# Substitutions in a nanobody designed against zebrafish Wdr83

The target is WD repeat domain-containing protein 83 (Wdr83) from Danio rerio.

Target sequence: MAFPQPRPQAPQLPQHLWRTVDCQQGAVRAVRFNADGNYLLTCGSDKSLKLWSVSRGTLLKTYSGHGYEVLDADGSYDNSQLCSCSSDKTVILWDVASGQVTRKLRGHAGKVNCVQFNEEATVMLSGSIDGTVRCWDTRSRRMEPIQILDESQDGISSLKVSEHELLTGSVDGRVRRYDLRMGQLQVDYIGSPITCVCFSRDGQCTLSSSLDSTVRLLDKSTGEMLGEYSGHVNKGYKLDCCLTDKDTHVLSCSEDGHVYYWDLVEGSLTLKLPVGKAVVQSLSFHPTEPRLLTSMEGRVQVWGAEPEDAAENES

Starting nanobody, numbered sequentially rather than by an antibody scheme: QVQLVETGGGLVQPGGSLRLSCTASGFTFSEYWMNWVRQAPGKGLEWLSGISYSGGSTSYADSVKGRFTISRDNAKNTLYLQMNSLQPDDTAVYFCARSEYYGDSHLGYFDYWGQGTQVTVSS

Predicted complex (target, then binder):
């Protein structure tokens, strides 16, 4: 009588296709998990934002109100609100349930590339090609920003918020960290236009992607470069990068139709995931599970660490 | 209509300088990266330089680095190329070209081109 063998201890990486969604939104410029990972957002070049159930793969609601392409979006922690930003130079705050625009915020002088709620959803932060980050109060009826950050010498491509810190990536080749409580600013010079920034899950490192086709990991406290990851193609698009749910691997989109995975510590390529034959524009990693979203043209794909049949049996 | 019009070309002696201009109309100039590309007689297109939205990032081909300087004036919707230390192999038609988001050495990223201006370097 044979005993079951113990399960391997290798990292669980999302490499098995679970679902393909043809979003019917033109090109999907950004794909995002919500805060709990049960829903996903798709930002369409057709000017629409859509909300989908991850587990069911079904469209829940369409949000129409932007005048041009939707470039980024975020969901509040309690799933009651969405924010989005667009080439129409606006930021919109939405009520999730009704689909109504709560506020349409103007003031940016150029396309708005990125938007995120803070953890409490009391503030939205937006970054634009006009070189500013703007902070908007979600609970006030005022239509003016409560703060404008104009340190960048060129456009903002990406921003992320963690606790009291704001991380920004700029076309001027710099990654900036703002301590929003203490008013302090730290600047890391990368030297090539930044396309995406993020924090490590443990909050000790920052990750940036840039147009020199290189992703870099820096120690947040010292500014020391801890890792450098290349082999992908990032030369003409604002491509996303991220870390896995357990900070074991670095991921990047690529213009060659793949998502690249590198071992965080070794720096070696672990997986070159074939998504398709076009630019992989956006990705989003699940907050707590080995699950990945990718967008390529008008398609979004959901990837898991095991074949879907095994996942269905466990749920 | 999107239009890009280059000016400032002409005949110059080796070691001389020229400043090219490209005036843009029909679109919001500050929302795009801008580029200079040239075509020498009997040769293919060669990307020379690119500049970001407000000039916070610039890049140059190795063949012109240190001699050419790209700049832009968004208030005047104008792109510039200052060319110093010109040599006979810089003889070409010079084009400005627009890219939608990130411009670099990949010519397929450029959606609109100017008509070009001739630069001739000879004694």
């Amino acid at each position: 009588m044979a005993f079951p063998q113990p399960r391997p201890q290798a990292p669980q990486l999302p490499q098995h296709l679970w679902r393909t969604v043809d979003c019917q939104q033109g090109a999907v410029r950004a794909v995002r998990f919500n805060a709990d990972g049960n829903y996903l957002l798709t930002c369409g070049s057709d000017k629409s934002l859509k909300l989908w159930s991850v587990s069911r793969g079904t469209l829940l609601k369409t949000y129409s109100g932007h005048g041009y392409e939707v470039l980024d979006a975020d969901g509040s922690y309690d799933n009651s609100q969405l924010c989005s930003c667009s080439s129409d130079k606006t930021v919109i705050l939405w009520d999730v349930a009704s689909g109504q625009v709560t506020r349409k915020l103007r003031g940016h002088a150029g396309k708005v590339n990125c938007v995120q709620f803070n953890e409490e959803a009391t503030v939205m932060l937006s970054g634009s090609i006009d070189g500013t980050v703007r902070c908007w109060d979600t609970r006030s009826r005022r239509m003016e920003p409560i703060q404008i950050l104009d340190e960048s010498q060129d456009g903002i491509s990406s921003l992320k918020v963690s606790e009291h810190e704001l991380l920004t990536g700029s076309v001027d080749g710099r990654v900036r960290r703002y301590d929003l409580r203490m008013g302090q600013l730290q600047v890391d010079y990368i030297g090539s236009p930044i396309t995406c920034v993020c924090f490590s899950r443990d909050g000790q490192c920052t990750l940036s992607s840039s147009l020199d086709s290189t992703v870099r990991l820096l120690d947040k406290s010292t500014g020391e470069m801890l890792g450098e990851y290349s082999g992908h193609v990032n030369k003409g698009y604002k491509l996303d990068c991220c870390l896995t749910d357990k900070d074991t691997h670095v991921l990047s989109c690529s213009e060659d139709g793949h998502v690249y995975y590198w071992d965080l510590v070794e720096g070696s390529l672990t997986l070159k995931l074939p998504v398709g034959k076009a630019v992989v524009q956006s990705l989003s990693f699940h907050p707590t599970e080995p699950r990945l979203l990718t967008s390529m043209e008008g398609r979004v794909q959901v990837w898991g660490a095991e074949p879907e049949d095994a996942a269905e049996n466990e749920s | 209509q999107v239009q890009l019009v280059e000016t400032g070309g002409g005949l110059v002696q080796p070691g001389g300088s020229l400043r090219l201009s490209c005036t843009a109309s029909g679109f919001t100039f500050s929302e795009y990266w801008m580029n200079w590309v040239r075509q020498a007689p009997g040769k293919g297109l060669e990307w020379l330089s690119g500049i970001s939205y407000s000039g916070g990032s610039t890049s140059y081909a190795d063949s012109v680095k240190g001699r050419f300087t790209i700049s832009r004036d968004n208030a005047k919707n104008t792109l510039y190329l200052q060319m110093n230390s010109l040599q006979p192999d810089d003889t070409a038609v010079y084009f400005c070209a627009r890219s939608e988001y990130y411009g670099d050495s990949h010519l397929g990223y450029f959606d609109y081109w100017g008509q070009g201006t001739q630069v001739t370097v000879s004694s």

All structures and outcomes here are computed predictions, not binding measurements.

## 1. Glu31Thr, Glu100Asp and Tyr101Trp

For Glu31Thr, Glu100Asp and Tyr101Trp together, predicted binding is sharply down, and the starting design remains the running best. In CDR1, Thr31 retains contact with target Ile129 but loses the salt bridge to Lys89. In CDR3, Asp100 turns a marginal contact with target Lys111 into a salt bridge, while residue 101 shifts from target Lys238 to Leu71, Asn113 and Ile129. The decline cannot be assigned to any one substitution.

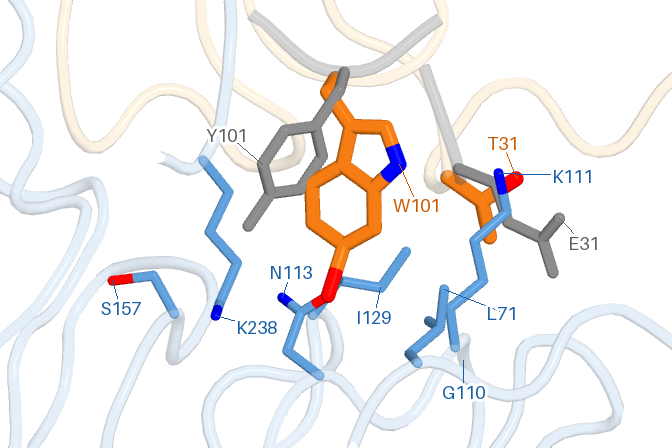
Tyr101Trp and Glu31Thr, with old side chains in gray, new ones in orange, and target residues including Leu71, Ile129 and Lys238 in blue. Only one of the repeated predictions is pictured each time, with dashes for its possible hydrogen bonds; the text counts only contacts that most of the models share.

## 2. Gly56Ser

Swapping in Gly56Ser is predicted to make a slightly stronger binder, which becomes the running best. In CDR2, Gly56 hydrogen-bonds to target Asp154 through its backbone; serine uses its hydroxyl and also rests against Asp154 and Asp172. A small polar side chain probably suits this acidic patch, outweighing losses elsewhere that include the binder's Gly55 hydrogen bond to target Asp154.

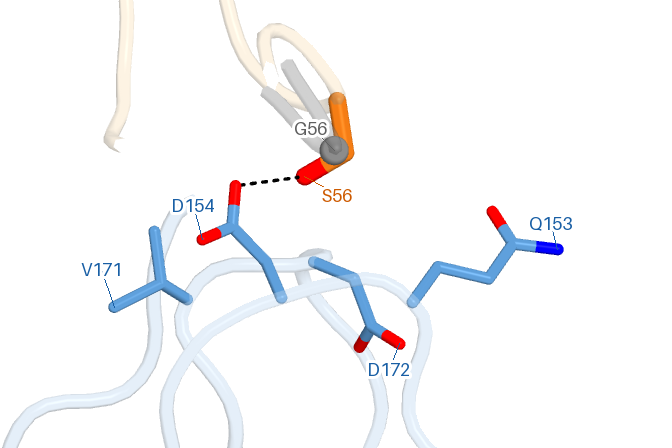
Gly56Ser with target Gln153, Asp154, Val171 and Asp172.

## 3. Glu31Thr, Tyr53Ser, Ser54Gly, Ser57Tyr and Tyr101Trp

In silico, combining Glu31Thr, Tyr53Ser, Ser54Gly, Ser57Tyr and Tyr101Trp slightly improves affinity, and all are carried forward. Thr31 trades the salt bridge with target Lys89 for contact with Ala109, Gly110 and Asp130. Ser53 replaces aromatic packing with a hydrogen bond to target Asp154, while Gly54 keeps only its backbone bond to that residue. Tyr57 lies against target Pro193, and residue 101 moves from target Tyr237 to Val171 and Lys238.

The backbones of binder Gly55 and Ser56 also regain bonds to Asp154. Smaller residues may let CDR2 wrap this carboxylate more closely, although no substitution is isolated.

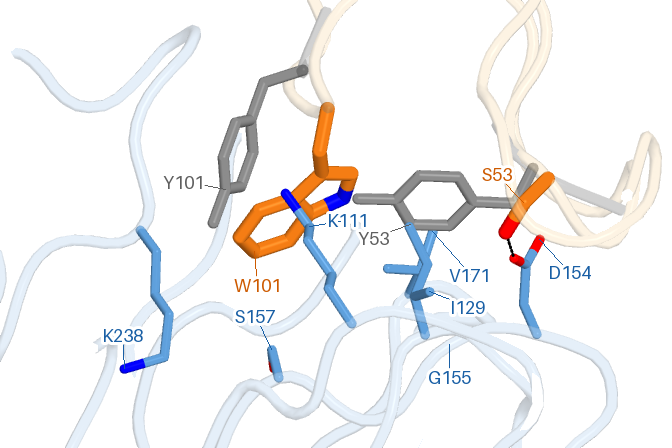
Tyr101Trp and Tyr53Ser with target Ile129, Asp154, Val171 and Lys238.

## 4. Thr31Glu and Glu100Gly

The expectation is that Thr31Glu with Glu100Gly greatly weakens binding, so neither is kept. Glu31 recovers the salt bridge to target Lys89 but leaves Ala109, Ile129 and Asp130. Gly100 gives up a faint contact with target Lys111. Poorer CDR1 packing or a more flexible CDR3 could be responsible.

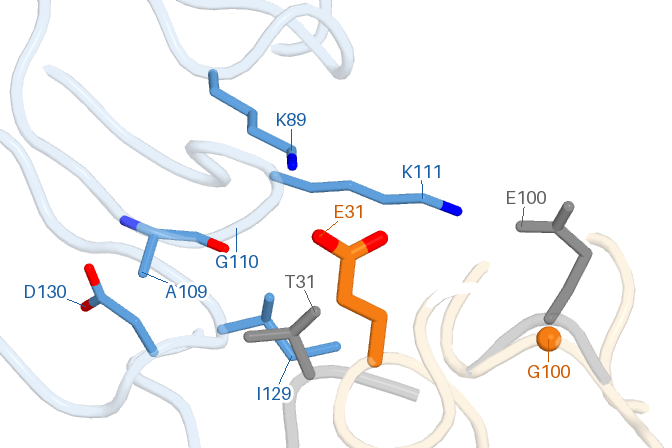
Thr31Glu and Glu100Gly with target Lys89, Ala109, Lys111 and Ile129.

## 5. Trp101Asp

With Trp101Asp, the modelled nanobody binds the target more readily and becomes the running best. The indole's contacts with target Val171 and Lys238 give way to a salt bridge with Lys111. Because this substitution is made alone, it suggests that pairing with the positive lysine serves this position better than aromatic bulk.

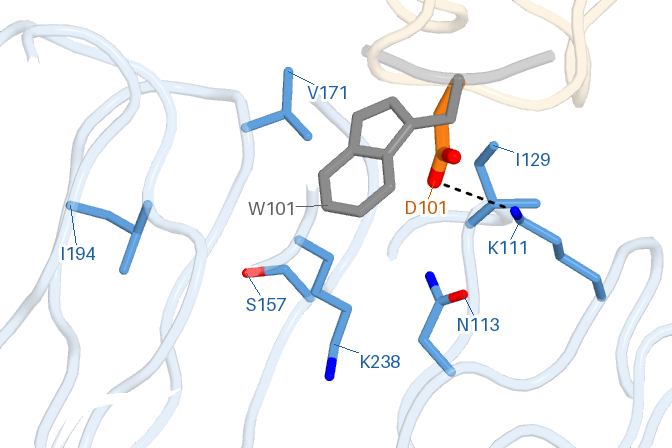
Trp101Asp with target Lys111, Val171 and Lys238.

## 6. Trp33Ala and Asp101Trp

Introducing Trp33Ala and Asp101Trp gives looser predicted binding, and the running best stands. Ala33 no longer reaches target Val171. Trp101 contacts target Ser157, Tyr237 and Lys238 but forfeits the Lys111 salt bridge. Reversing the previous step could explain the decline by itself, so the contribution of Trp33 remains uncertain.

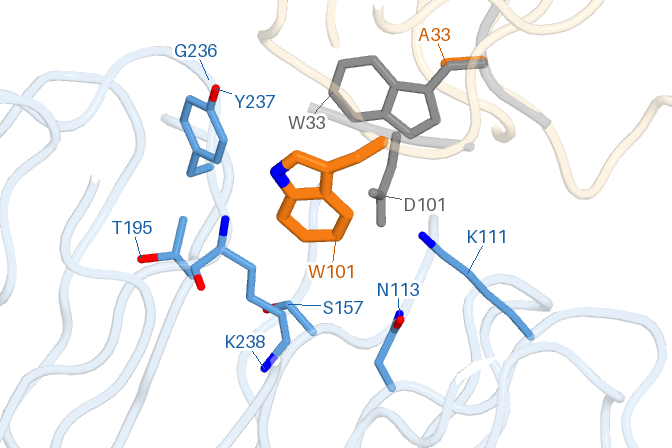
Asp101Trp and Trp33Ala with target Lys111, Ser157, Tyr237 and Lys238.

## 7. Gly103Trp

For Gly103Trp, predicted binding is essentially flat, and glycine stays. Where Gly103 only grazes target Gly236, tryptophan spreads across Leu211, Gly236, Tyr237 and Lys238. Elsewhere, the binder gains hydrogen bonds to the target backbone, while its Ser53 loses contact with target Ile129. The contacts do not explain why these additions bring no benefit.

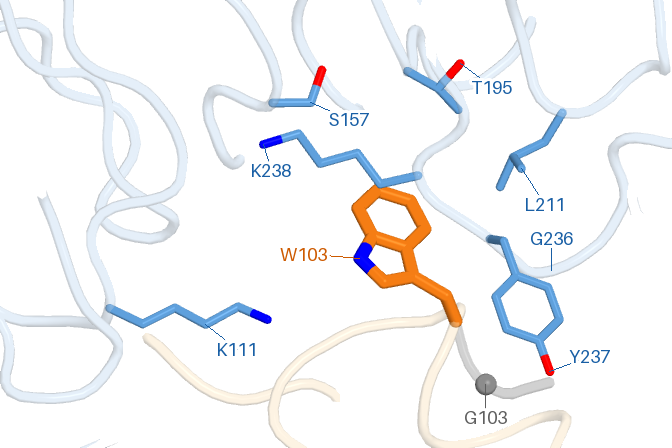
Gly103Trp with target Leu211, Gly236, Tyr237 and Lys238.

## 8. Ser56Thr and Ser99Leu

Swapping in Ser56Thr and Ser99Leu is predicted to leave an about equally good binder, and neither is adopted. Thr56 preserves serine's hydrogen bonds to target Asp154 and adds contact with Gln153. Residue 99 makes no lasting target contact in either form. Threonine appears to be tolerated because it retains the hydroxyl.

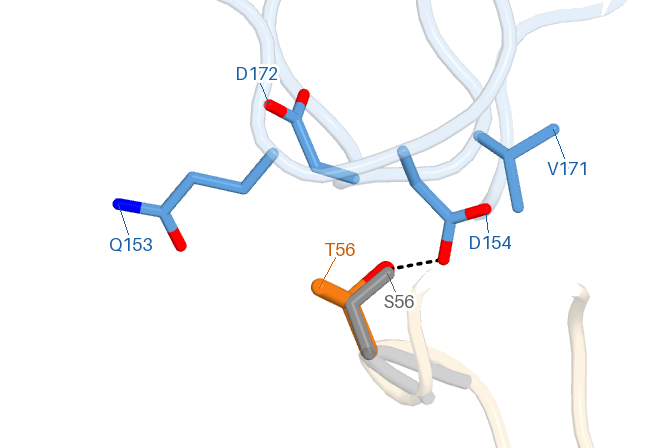
Ser56Thr with target Gln153, Asp154 and Asp172.

## 9. Gly103Trp and Asp104Glu

In silico, the affinity of the Gly103Trp and Asp104Glu variant is roughly on par with the running best, which is retained. Trp103 sits against target Gly236 and Tyr237, extending glycine's marginal contact. Glu104 just reaches target Lys235, whereas aspartate had no stable partner, but the longer acid forms no salt bridge.

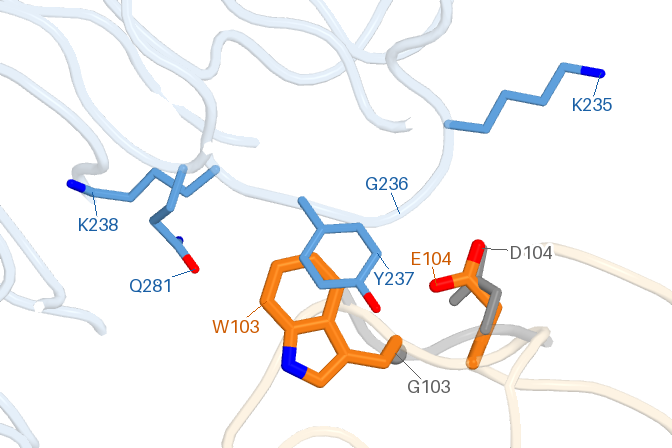
Gly103Trp and Asp104Glu with target Lys235, Gly236 and Tyr237.

## 10. Ser30Arg, Ser56Thr and Ser105Met

The expectation is that Ser30Arg, Ser56Thr and Ser105Met together slightly strengthen binding, and this variant becomes the running best. Residue 30, previously out of contact, now brushes target Ala109 and Asp130. Thr56 again adds contact with target Gln153, and residue 105 stays off the interface. Arginine near the acidic Asp130 may help, but the source of the gain is unresolved; Thr56 also appeared in the neutral step 8.

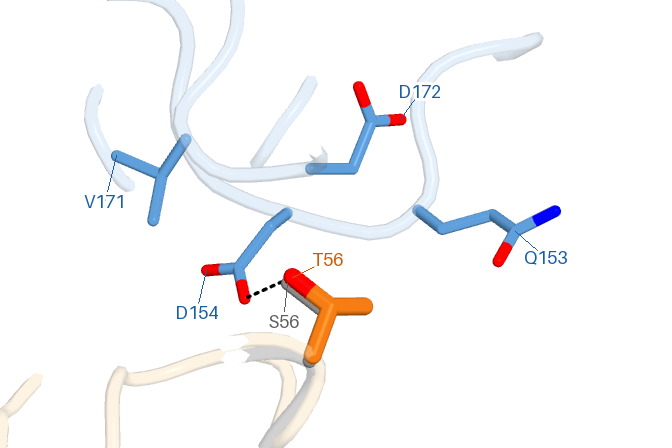
Ser56Thr with target Gln153, Asp154, Val171 and Asp172.

## 11. Glu100Pro, Tyr102Glu and Gly103Trp

With Glu100Pro, Tyr102Glu and Gly103Trp, the modelled nanobody binds much as before, and the running best is unchanged. Pro100 loses glutamate's faint contacts. Residue 102 leaves target Leu211 and Gly236 through Lys238 for Lys111, Ile129 and a hydrogen bond to Asn113. Trp103, replacing an unengaged glycine, covers much of the vacated surface, so one aromatic residue may be standing in for another.

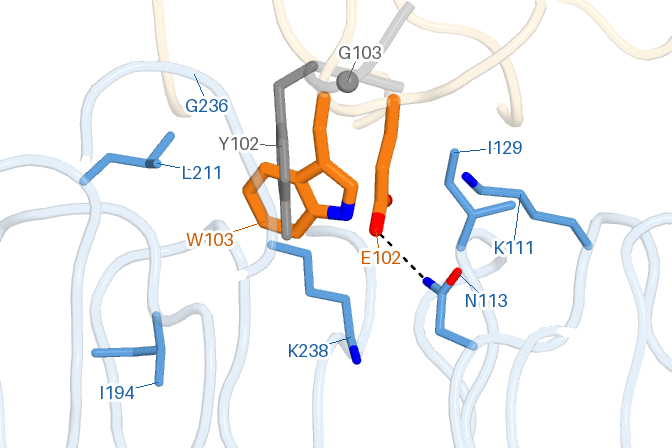
Tyr102Glu and Gly103Trp, with the old binder overlaid on the new pose, beside target Lys111, Asn113, Leu211 and Lys238.

## 12. Gly103Trp and His106Phe

Introducing Gly103Trp and His106Phe gives looser predicted binding, and both are dropped. Trp103 gains a backbone hydrogen bond with target Gly236 and contact with Tyr237. Phe106 lies along target Lys235, Gly236 and Tyr237, where histidine only skimmed Tyr237. Since the other Trp103 variants are neutral, Phe106 is the likelier cause, although the added contacts do not reveal why.

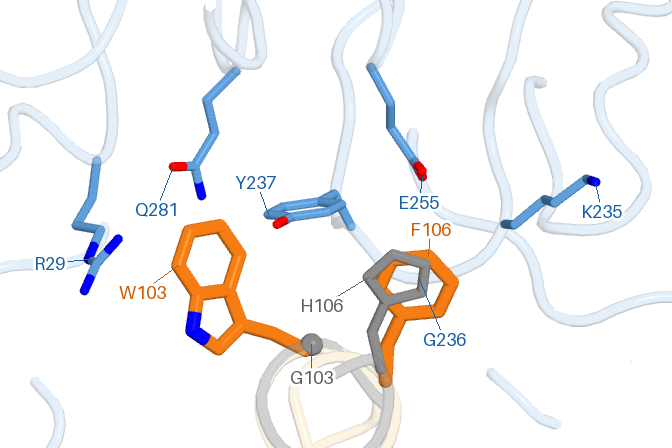
His106Phe and Gly103Trp with target Lys235, Gly236 and Tyr237.

## 13. Glu100Pro and Gly103Trp

For Glu100Pro with Gly103Trp, predicted binding is about level, and neither is kept. Residue 100 exchanges faint contacts for a backbone hydrogen bond to target Lys111, and Trp103 gains a broad footprint including target Val171, Leu211 and Tyr237. However, binder Asp101 loses its salt bridge, and Tyr102 shifts from target Leu211 and Gly236 toward Asn113 and Ile129. These gains and losses plausibly cancel.

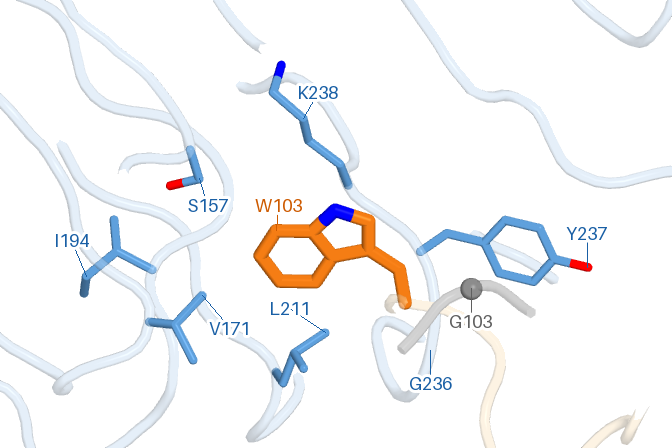
Gly103Trp with target Ser157, Val171, Leu211 and Tyr237.

## 14. Gly103Trp and Leu107Ser

Swapping in Gly103Trp and Leu107Ser is predicted to leave a comparable binder, so the running best holds. Trp103 again adds a backbone hydrogen bond with target Gly236 and leans on Tyr237, while Ser107 loses leucine's slight contact with Tyr237. Either both changes matter little or their effects offset each other.

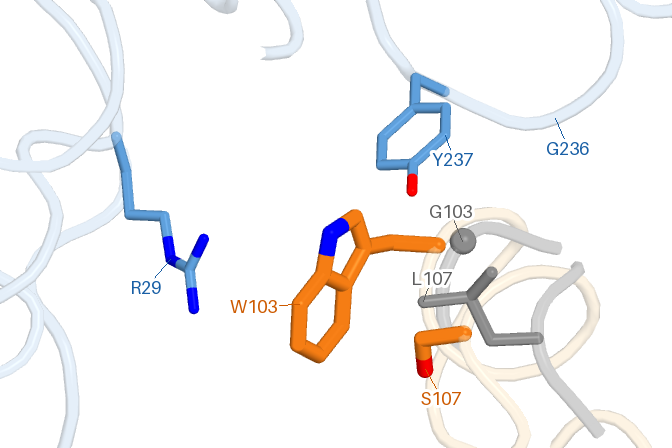
Gly103Trp and Leu107Ser with target Arg29, Gly236 and Tyr237.

## Final design and target preferences

The best design overall comes from step 10: QVQLVETGGGLVQPGGSLRLSCTASGFTFRTYWMNWVRQAPGKGLEWLSGISSGGTYTSYADSVKGRFTISRDNAKNTLYLQMNSLQPDDTAVYFCARSEDYGDMHLGYFDYWGQGTQVTVSS

It carries Ser30Arg, Glu31Thr, Tyr53Ser, Ser54Gly, Gly56Thr, Ser57Tyr, Tyr101Asp and Ser105Met. Its interface is confidently modelled, and its predicted binding is far better than that of the starting nanobody.

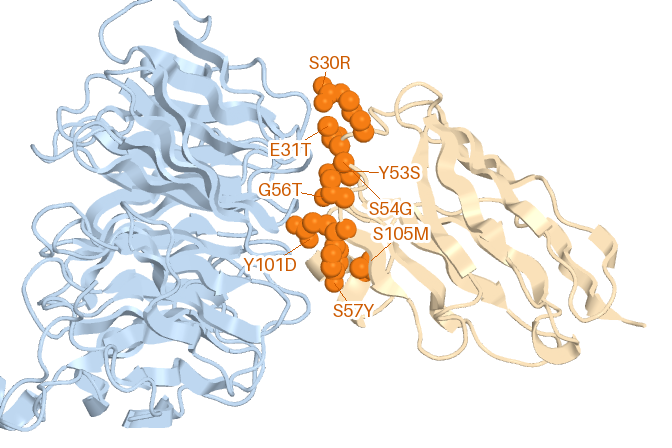
The final complex, with the target in pale blue, the binder in pale orange and side chains that differ from the start as orange spheres.

The predictions favor small residues at binder positions 52 to 56 that surround target Asp154 with hydrogen bonds, from the hydroxyls of Ser52, Ser53 and Thr56 and from the loop backbone. They also favor aspartate at 101, paired with target Lys111. The hydroxyl at 56 and the acid at 101 have the most direct support, each coming from a single substitution.

Around these polar anchors, the favored design places Thr31 against target Ala109, Gly110 and Asp130. Aromatic residues supply further packing: binder Trp33 on target Val171, Tyr57 on target Pro193, and Tyr102 on target Leu211 and Gly236 through Lys238. Their individual contributions are not isolated.

The predictions disfavor tryptophan in place of Asp101. On the weaker evidence of combined substitutions, they also argue against Ala33, Phe106, a return to Glu31, and aspartate or glycine at 100, although proline is tolerated there alongside Trp103. Added bulk is not enough: tryptophan at 103 repeatedly makes new contacts without improving predicted binding.